Biochemist: The target is an IrrE N-terminal-like domain-containing protein from the bacterium Domibacillus, and the binder is a 75-residue minibinder.
Target sequence: MTYTKTHLEDFVEALYRNMNIDNPEDIDMELIAHRLGIVIDYVDAPSKSVYAAGFVVILVNKQLPPPLQWQDFAHELAHVLRHAGNQNLLPSGLRMMQEWQADHFAAYFCVPGFMLEKIQFPPSLEETILIVSEKFNVMPWFAAARFNQWFNRFFF
Starting design: DVTLRSLKKEATNAAGQLFLRKRALQQQKKDGGDKEELQRQIDEVKAAYAAVVASYLRRAAVVRKEKGLTPDEDD

Folding the sequences together gives this model.
Amino acid sequence: MTYTKTHLEDFVEALYRNMNIDNPEDIDMELIAHRLGIVIDYVDAPSKSVYAAGFVVILVNKQLPPPLQWQDFAHELAHVLRHAGNQNLLPSGLRMMQEWQADHFAAYFCVPGFMLEKIQFPPSLEETILIVSEKFNVMPWFAAARFNQWFNRFFF
Amino acid sequence: DVTLRSLKKEATNAAGQLFLRKRALQQQKKDGGDKEELQRQIDEVKAAYAAVVASYLRRAAVVRKEKGLTPDEDD
Repeated sequence: MTYTKTHLEDFVEALYRNMNIDNPEDIDMELIAHRLGIVIDYVDAPSKSVYAAGFVVILVNKQLPPPLQWQDFAHELAHVLRHAGNQNLLPSGLRMMQEWQADHFAAYFCVPGFMLEKIQFPPSLEETILIVSEKFNVMPWFAAARFNQWFNRFFF
Repeated sequence: DVTLRSLKKEATNAAGQLFLRKRALQQQKKDGGDKEELQRQIDEVKAAYAAVVASYLRRAAVVRKEKGLTPDEDD
């Protein structure tokens, strides 16, 4: 499944609304996994998604601070959702494109546009990035990149 | 040599530690700890986190200018 900006925002919004998650304070990684039928396991290894004993499992690197665990979870969720959408038929030689798409999905899923729209931001970019980083539990550089990308869609 | 990767690593370490501390303090409030004192400590962590954000944004802008990068571009 290839995501465009408009389709990805709508897809992410639909996922959250189906889980009855409407605001940043409602976001909870383990609750989300539970609602999606995904098992989380914390491991001392790079994060990845696997099938184990008939379950979909996302392995989260336990050495990462929580914002990076959340970002990694969202990245792996992209791979899980692609698999559930019959993406098994896609050519296996496109792994780098799949990783780029997973990174792209993670930005939208961790910081959904429909939730950003509801926040009244201060004039300061610095304070705005702090608010996004704190509210969505993401690293400052991740918040900065996502906010700038989301904000610029109104001018281009 | 200062790179955007090195600045992200530094910010990651500092911010991650502050986030873990904030979660622990919030849990102590939830568990019935001294709400006024715990809120004061949470506010101190928020101030420290704001300093990490400010430092990253300022230093990343300098690196991007020196390397001719746009505001969202990585080196």
Where does the binder sit?

Structural biologist: On a largely greasy surface. The target offers a proline-rich stretch, Pro65 to Leu68, a helix running from Leu125 to Glu134, and a patch around Pro140 and Trp141, with Asn137, Asn148 and Asn152 adding polar spots. Two binder helices cover it. Helix 1 uses Lys8, Thr12, Ala15, Phe19, Leu20 and Arg23; helix 2 uses Tyr49, Val53, Ala54, Tyr56 and Leu57. The structures are modelled, and each verdict on binding is a computer's estimate from the modelled interface, not a measurement. Whether any of these designs really binds is unknown.

Biochemist: The first trial makes three swaps: alanine in place of Lys8, valine in place of Leu20 and histidine in place of Ala50. In the starting design, Lys8 lies against the target's Trp141, Leu20 against Pro66, and Ala50 only grazes Leu130. What happens?

Structural biologist: The combination is computed to be strongly unfavorable, so the starting design stays. The model can't place this variant reliably, so there are no new contacts to read. Two of the swaps shorten side chains that touch the target, which may contribute, but the trial can't divide the blame.

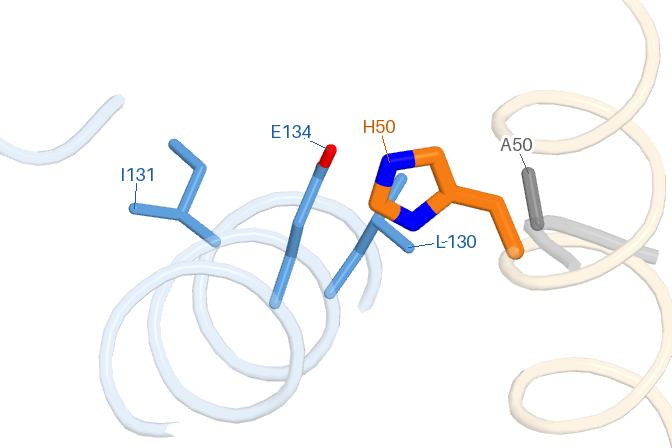
Histidine in place of Ala50, laid onto the earlier design's pose, with the old side chain gray, the new one orange, and the target's Leu130, Ile131 and Glu134 blue. The close-ups each come from a single predicted structure, whose polar contacts are dashed; the text goes by what most predictions agree on, which may be fewer bonds.

Biochemist: Next, from the same start: arginine in place of Lys8, asparagine in place of Ala11 and aspartate in place of Thr12. Lys8 touches Trp141, Ala11 has no steady contact, and Thr12 touches Leu68 and Met139 and hydrogen-bonds to Trp141.

Structural biologist: Predicted affinity increases by a large margin, and all three swaps are carried forward. Arg8 still covers Trp141. Asn11 now meets Pro140 and Trp141, with a hydrogen bond from its side chain to the backbone of Trp141. Asp12 keeps the bond to Trp141 and the contact with Leu68. The added polar contact at position 11 is a plausible contributor, though the three swaps aren't separated.

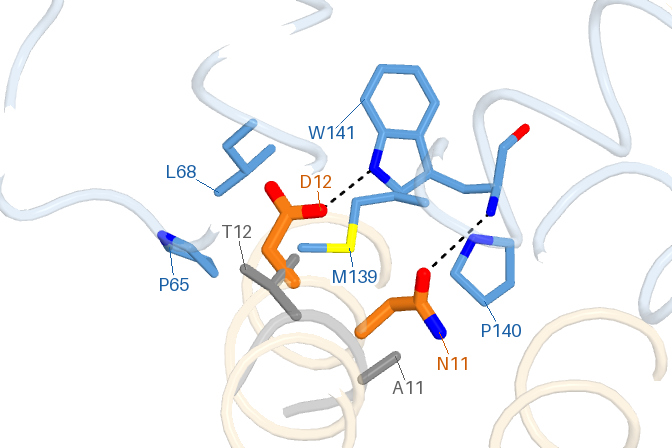
Aspartate in place of Thr12 and asparagine in place of Ala11, with the target's Pro65, Leu68, Met139, Pro140 and Trp141.

Biochemist: The third trial puts asparagine in place of Asp12, glutamate in place of Ala54 and glutamate in place of Asp72. Asp12 holds Leu68 and Trp141, Ala54 sits on Glu126, and Asp72 lightly brushes Gln149 and Asn152.

Structural biologist: This set falls far behind in the prediction, and the best design so far is unchanged. Its placement is too uncertain to give contacts. One likely problem is Glu54, which would bring a negative charge towards the target's own Glu126, but three swaps arrive together.

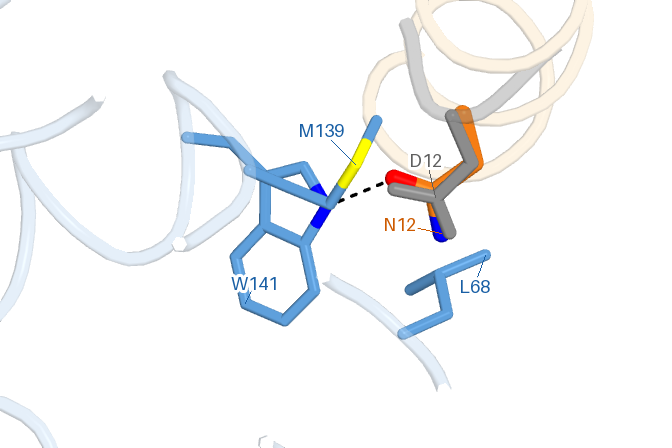
Asparagine in place of Asp12, with the target's Leu68, Met139 and Trp141.

Biochemist: Then a single swap at that same position: lysine in place of Ala54, which rests on Glu126.

Structural biologist: The predicted effect is essentially nil, so the alanine stays. Lys54 still touches Glu126. Opposite charges should be compatible here, but no salt bridge appears in the model, which may be why nothing is gained.

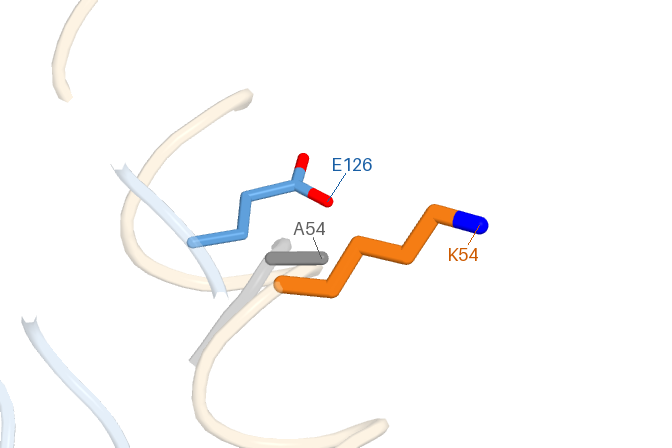
Lysine in place of Ala54, with the target's Glu126.

Biochemist: What about arginine in place of Tyr56, whose ring lies against Trp141?

Structural biologist: The variant is much less likely to bind, by the model, and Tyr56 is kept. No dependable pose emerges. A reasonable inference is that Trp141 favors an aromatic partner here, which arginine can't supply.

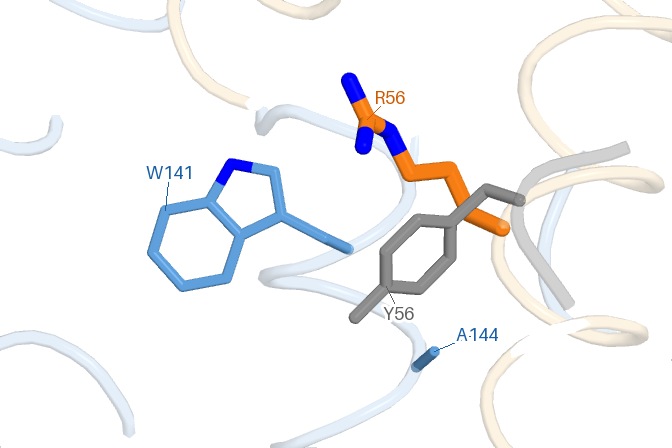
Arginine in place of Tyr56, laid onto the earlier design's pose, with the target's Trp141 and Ala144.

Biochemist: Back to helix 1, with methionine in place of Arg8. The arginine touches Trp141.

Structural biologist: Predicted affinity decreases sharply, so Arg8 remains. Yet Met8 still reaches Trp141, and Leu57 even picks up Leu125. Contact alone doesn't explain the loss; the missing positive charge is the likelier cause.

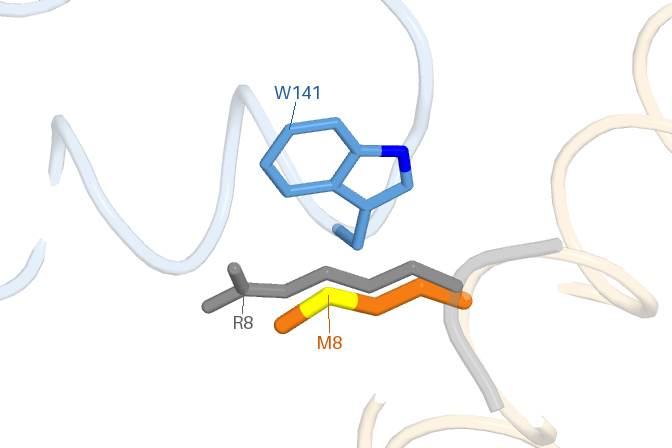
Methionine in place of Arg8, with the target's Trp141.

Biochemist: Now isoleucine in place of Val53, one carbon larger. Val53 touches Ile129 and Pro140.

Structural biologist: It comes out behind in the prediction, clearly but not drastically, and valine stays. Ile53 touches more of the target: Glu126, Ile129, Leu130 and Pro140. More contact isn't automatically better, and the extra bulk may fit this spot less comfortably.

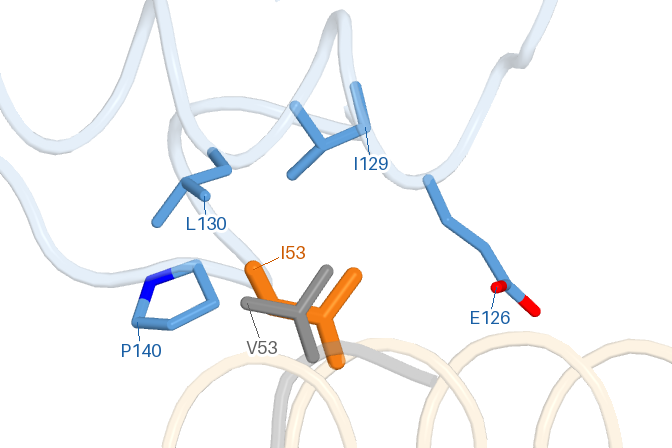
Isoleucine in place of Val53, with the target's Glu126, Ile129, Leu130 and Pro140.

Biochemist: Another triple: valine in place of Asp12, isoleucine in place of Leu57 and glutamate in place of Asp72. Asp12 touches Leu68 and bonds to Trp141, Leu57 covers Glu126 and Ile129, and Asp72 barely reaches Gln149 and Asn152.

Structural biologist: The set is computed to be unfavorable, so none of it is kept. Val12 touches Leu68 and Trp141 but can't hydrogen-bond through its side chain. Ile57 adds Leu125, Glu72 gains a bond to Asn152, and Tyr56 gains Ala144. Losing the polar link at position 12 may outweigh those gains, though the swaps aren't tested apart here.

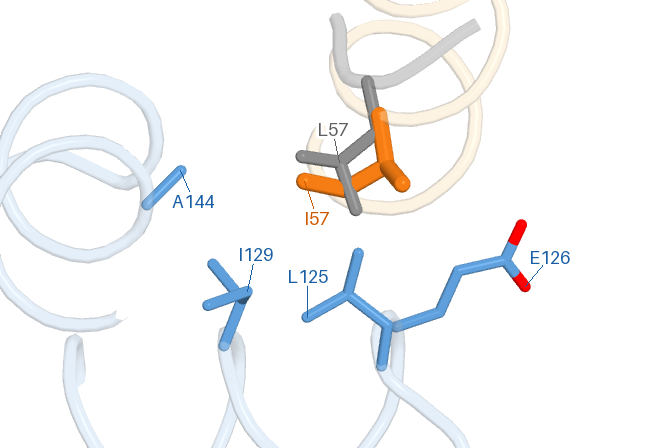
Isoleucine in place of Leu57, with the target's Leu125, Glu126, Ile129 and Ala144.

Biochemist: Three neighbors on helix 2 change next: phenylalanine in place of Val53, leucine in place of Tyr56 and tyrosine in place of Leu57. Val53 meets Ile129 and Pro140, Tyr56 meets Trp141, and Leu57 meets Glu126 and Ile129.

Structural biologist: The predicted effect is strongly negative, and the original trio stays. The model settles on no trustworthy arrangement. Large rings at 53 and 57 may not fit where smaller side chains sat, but the loss can't be pinned on one position.

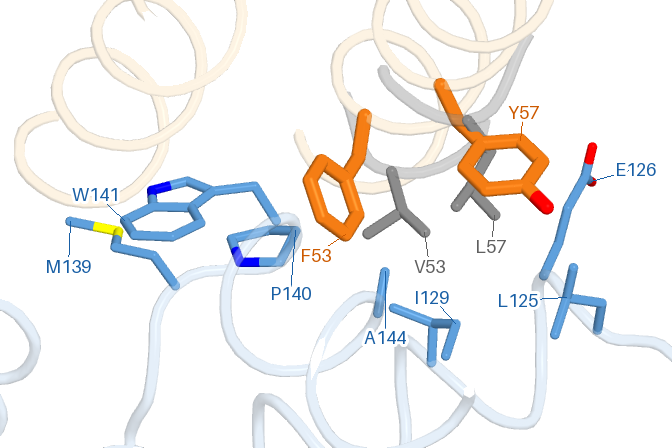
Phenylalanine in place of Val53 and tyrosine in place of Leu57, laid onto the earlier design's pose, with the target's Leu125, Glu126, Ile129, Met139, Pro140, Trp141 and Ala144.

Biochemist: Position 12 again, alone this time: leucine in place of Asp12, which contacts Leu68 and hydrogen-bonds to Trp141.

Structural biologist: By the model, binding is far less likely, and Asp12 is retained. The binder shifts to a different pose, where Leu12 sits among Leu125, Ala144, Phe147 and Asn148. A greasy side chain probably prefers that greasy pocket to a position that had offered a polar bond.

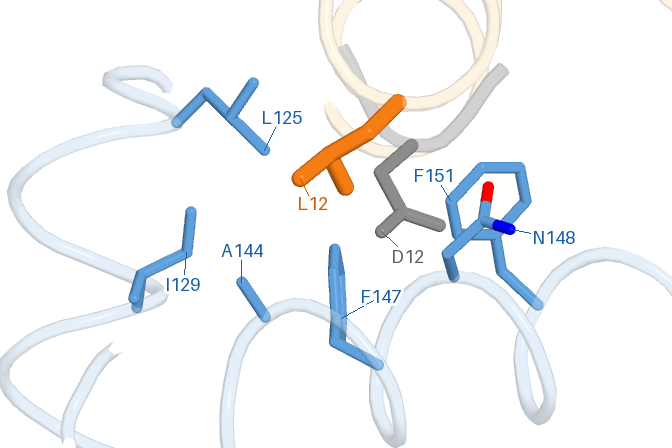
Leucine in place of Asp12, with the old binder laid onto the new pose and the target's Leu125, Ile129, Ala144, Phe147, Asn148 and Phe151.

Biochemist: At the loop, glutamine replaces Asp72, which has only faint contact with Gln149 and Asn152.

Structural biologist: This lone swap is computed to be highly unfavorable, so the aspartate stays. Gln72 just grazes Phe156, while Leu20 gains Pro66. Those contacts don't explain so large a drop. The swap removes a negative charge, but why that would matter here is unclear.

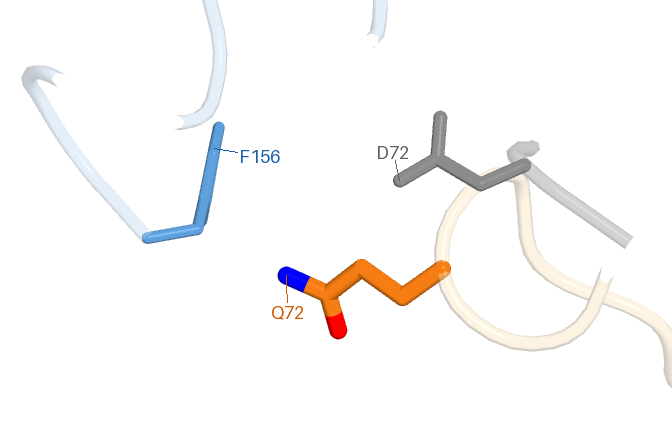
Glutamine in place of Asp72, with the old binder laid onto the new pose and the target's Phe156.

Biochemist: The next trial combines glutamate in place of Arg8, asparagine in place of Asp12 and glutamate in place of Asp72. Arg8 covers Trp141, Asp12 touches Leu68 and bonds to Trp141, and Asp72 makes only light contact.

Structural biologist: It lands far behind in the prediction, leaving the best design so far in place. Again the modelled placement can't be trusted. Reversing the charge at position 8 is a likely contributor, given what methionine did there, but the other two swaps may share the cost.

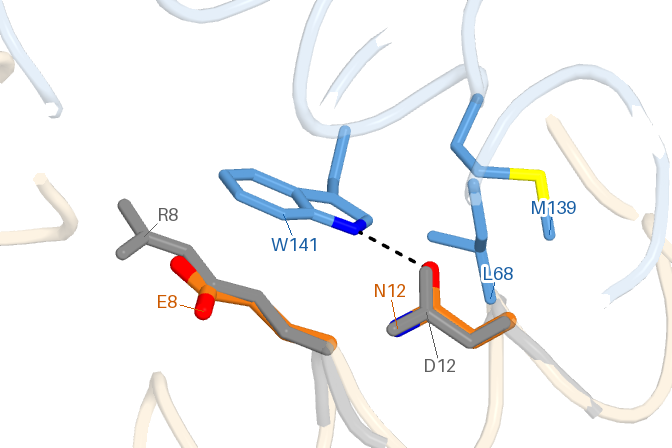
Asparagine in place of Asp12 and glutamate in place of Arg8, with the target's Leu68, Met139 and Trp141.

Biochemist: And threonine in place of Arg8, by itself?

Structural biologist: Predicted affinity drops heavily, and arginine holds its place. Thr8 still touches Trp141, but Asn11 loses both its contact with Trp141 and its bond to that residue's backbone. The binder's Asp75 gains a salt bridge with the target's Lys5, which doesn't rescue the prediction. As with methionine, the lost positive charge is a likely factor.

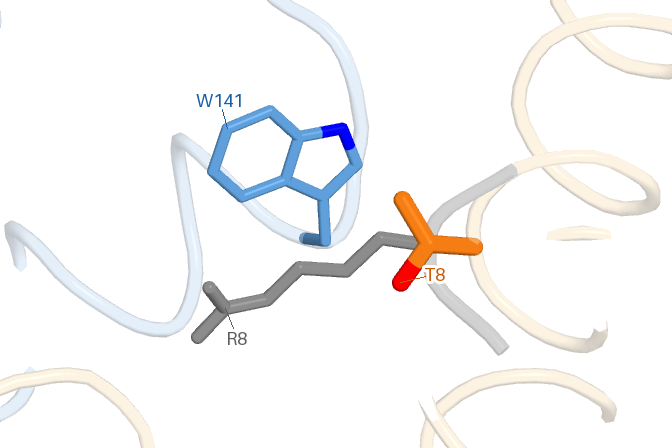
Threonine in place of Arg8, with the target's Trp141.

Biochemist: Helix 2 once more: phenylalanine in place of Val53, glutamate in place of Tyr56 and arginine in place of Leu57. The old residues cover Ile129 and Pro140, Trp141, and Glu126 and Ile129, in that order.

Structural biologist: The trio is much less favorable by the model and isn't adopted. The binder moves to another part of the target. There Phe53 meets Glu30, Leu31 and His34, Glu56 grazes His34 and Val39, and Arg57 forms a salt bridge with Glu30 and touches Ile40 and Asp41. Putting charges where Tyr56 and Leu57 had met the original site probably weakens its hold there.

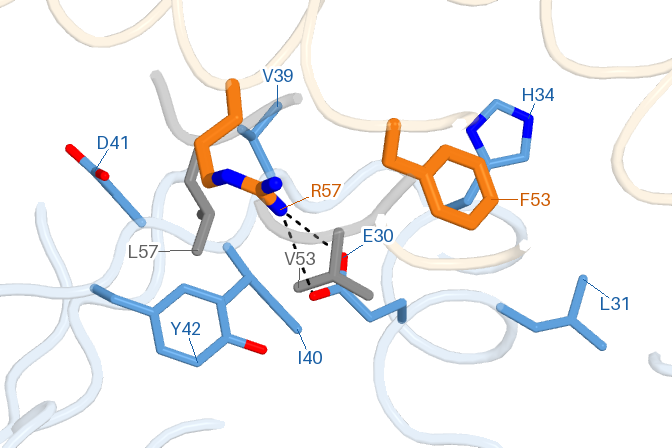
Arginine in place of Leu57 and phenylalanine in place of Val53, with the old binder laid onto the new pose and the target's Glu30, Leu31, His34, Val39, Ile40, Asp41 and Tyr42.

Biochemist: Glutamate in place of Ala54 appeared earlier in a group. Here it is alone, with Ala54 again resting on Glu126.

Structural biologist: On its own it is still computed to be very unfavorable, so alanine stays. No reliable pose results. Repulsion between Glu54 and the target's Glu126 is the simplest inference, and it fits lysine being tolerated at the same position.

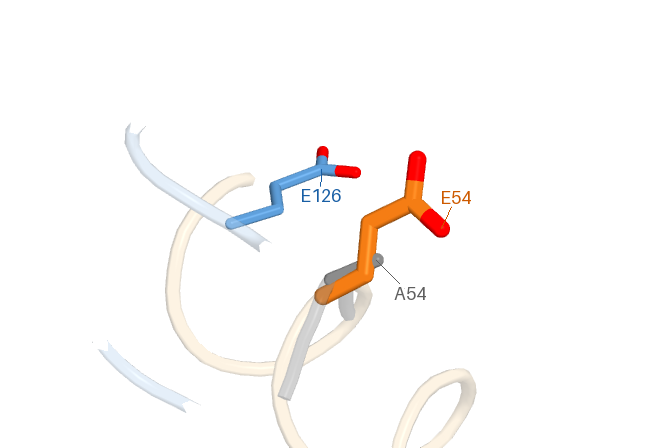
Glutamate in place of Ala54, laid onto the earlier design's pose, with the target's Glu126.

Biochemist: Now aspartate in place of Phe19, which in the best design so far touches only Pro67.

Structural biologist: It comes out ahead in the prediction, by a plain margin, and is carried forward. Asp19 still touches Pro67. Elsewhere, Arg23 gains a hydrogen bond to Asn137 and Leu57 gains Leu125, while Asn11 loses its packing against Trp141. The new polar bond may help; the aromatic ring evidently wasn't essential to the prediction.

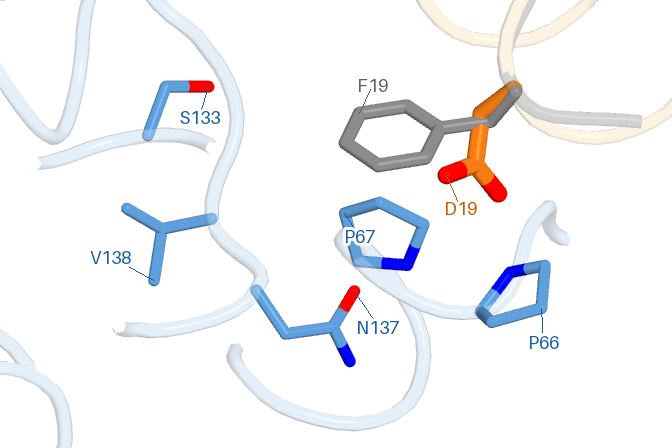
Aspartate in place of Phe19, with the target's Pro66, Pro67, Ser133, Asn137 and Val138.

Biochemist: Which design stands at the end, and what does it carry?

Structural biologist: The last one, with Arg8, Asn11, Asp12 and Asp19. It is predicted to bind far better than the starting design, and its modelled interface is confident.
Best design: DVTLRSLRKENDNAAGQLDLRKRALQQQKKDGGDKEELQRQIDEVKAAYAAVVASYLRRAAVVRKEKGLTPDEDD

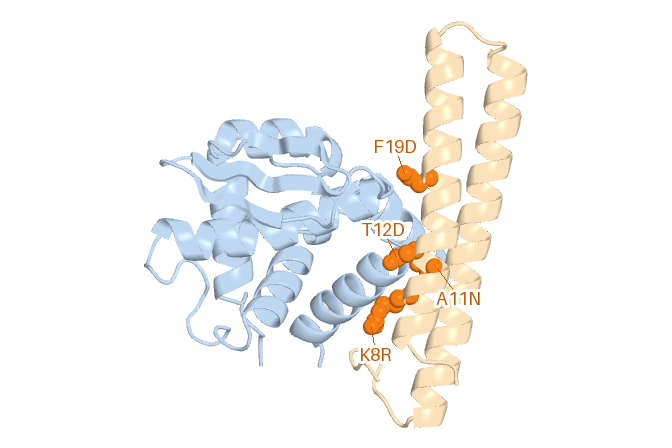
The whole final complex, with the target pale blue, the binder pale orange, and the side chains that differ from the start shown as orange spheres.

Biochemist: So what does this target want from a binder?

Structural biologist: The predictions favor a positive charge at position 8, over Trp141: methionine and threonine each fail alone despite touching it. At position 12 they favor aspartate, which bonds to Trp141. Leucine fails there alone; valine and asparagine fail only in groups, so their own cost is less certain. Asn11 adds a bond to the backbone of Trp141, but its benefit was never isolated.

On helix 2, keep an aromatic at 56 for Trp141, and a compact greasy residue at 53, where even isoleucine loses ground. Leucine at 57 suits Leu125, Glu126 and Ile129, though its replacements were tested only in company. At 54, facing Glu126, alanine or lysine is acceptable and glutamate is to be avoided. At the edges, aspartate is favored at 19 over phenylalanine, and Asp72 is best left alone, even though its contacts don't say why. Above all, don't judge a swap by contact alone: several variants keep or gain contacts and still lose predicted affinity.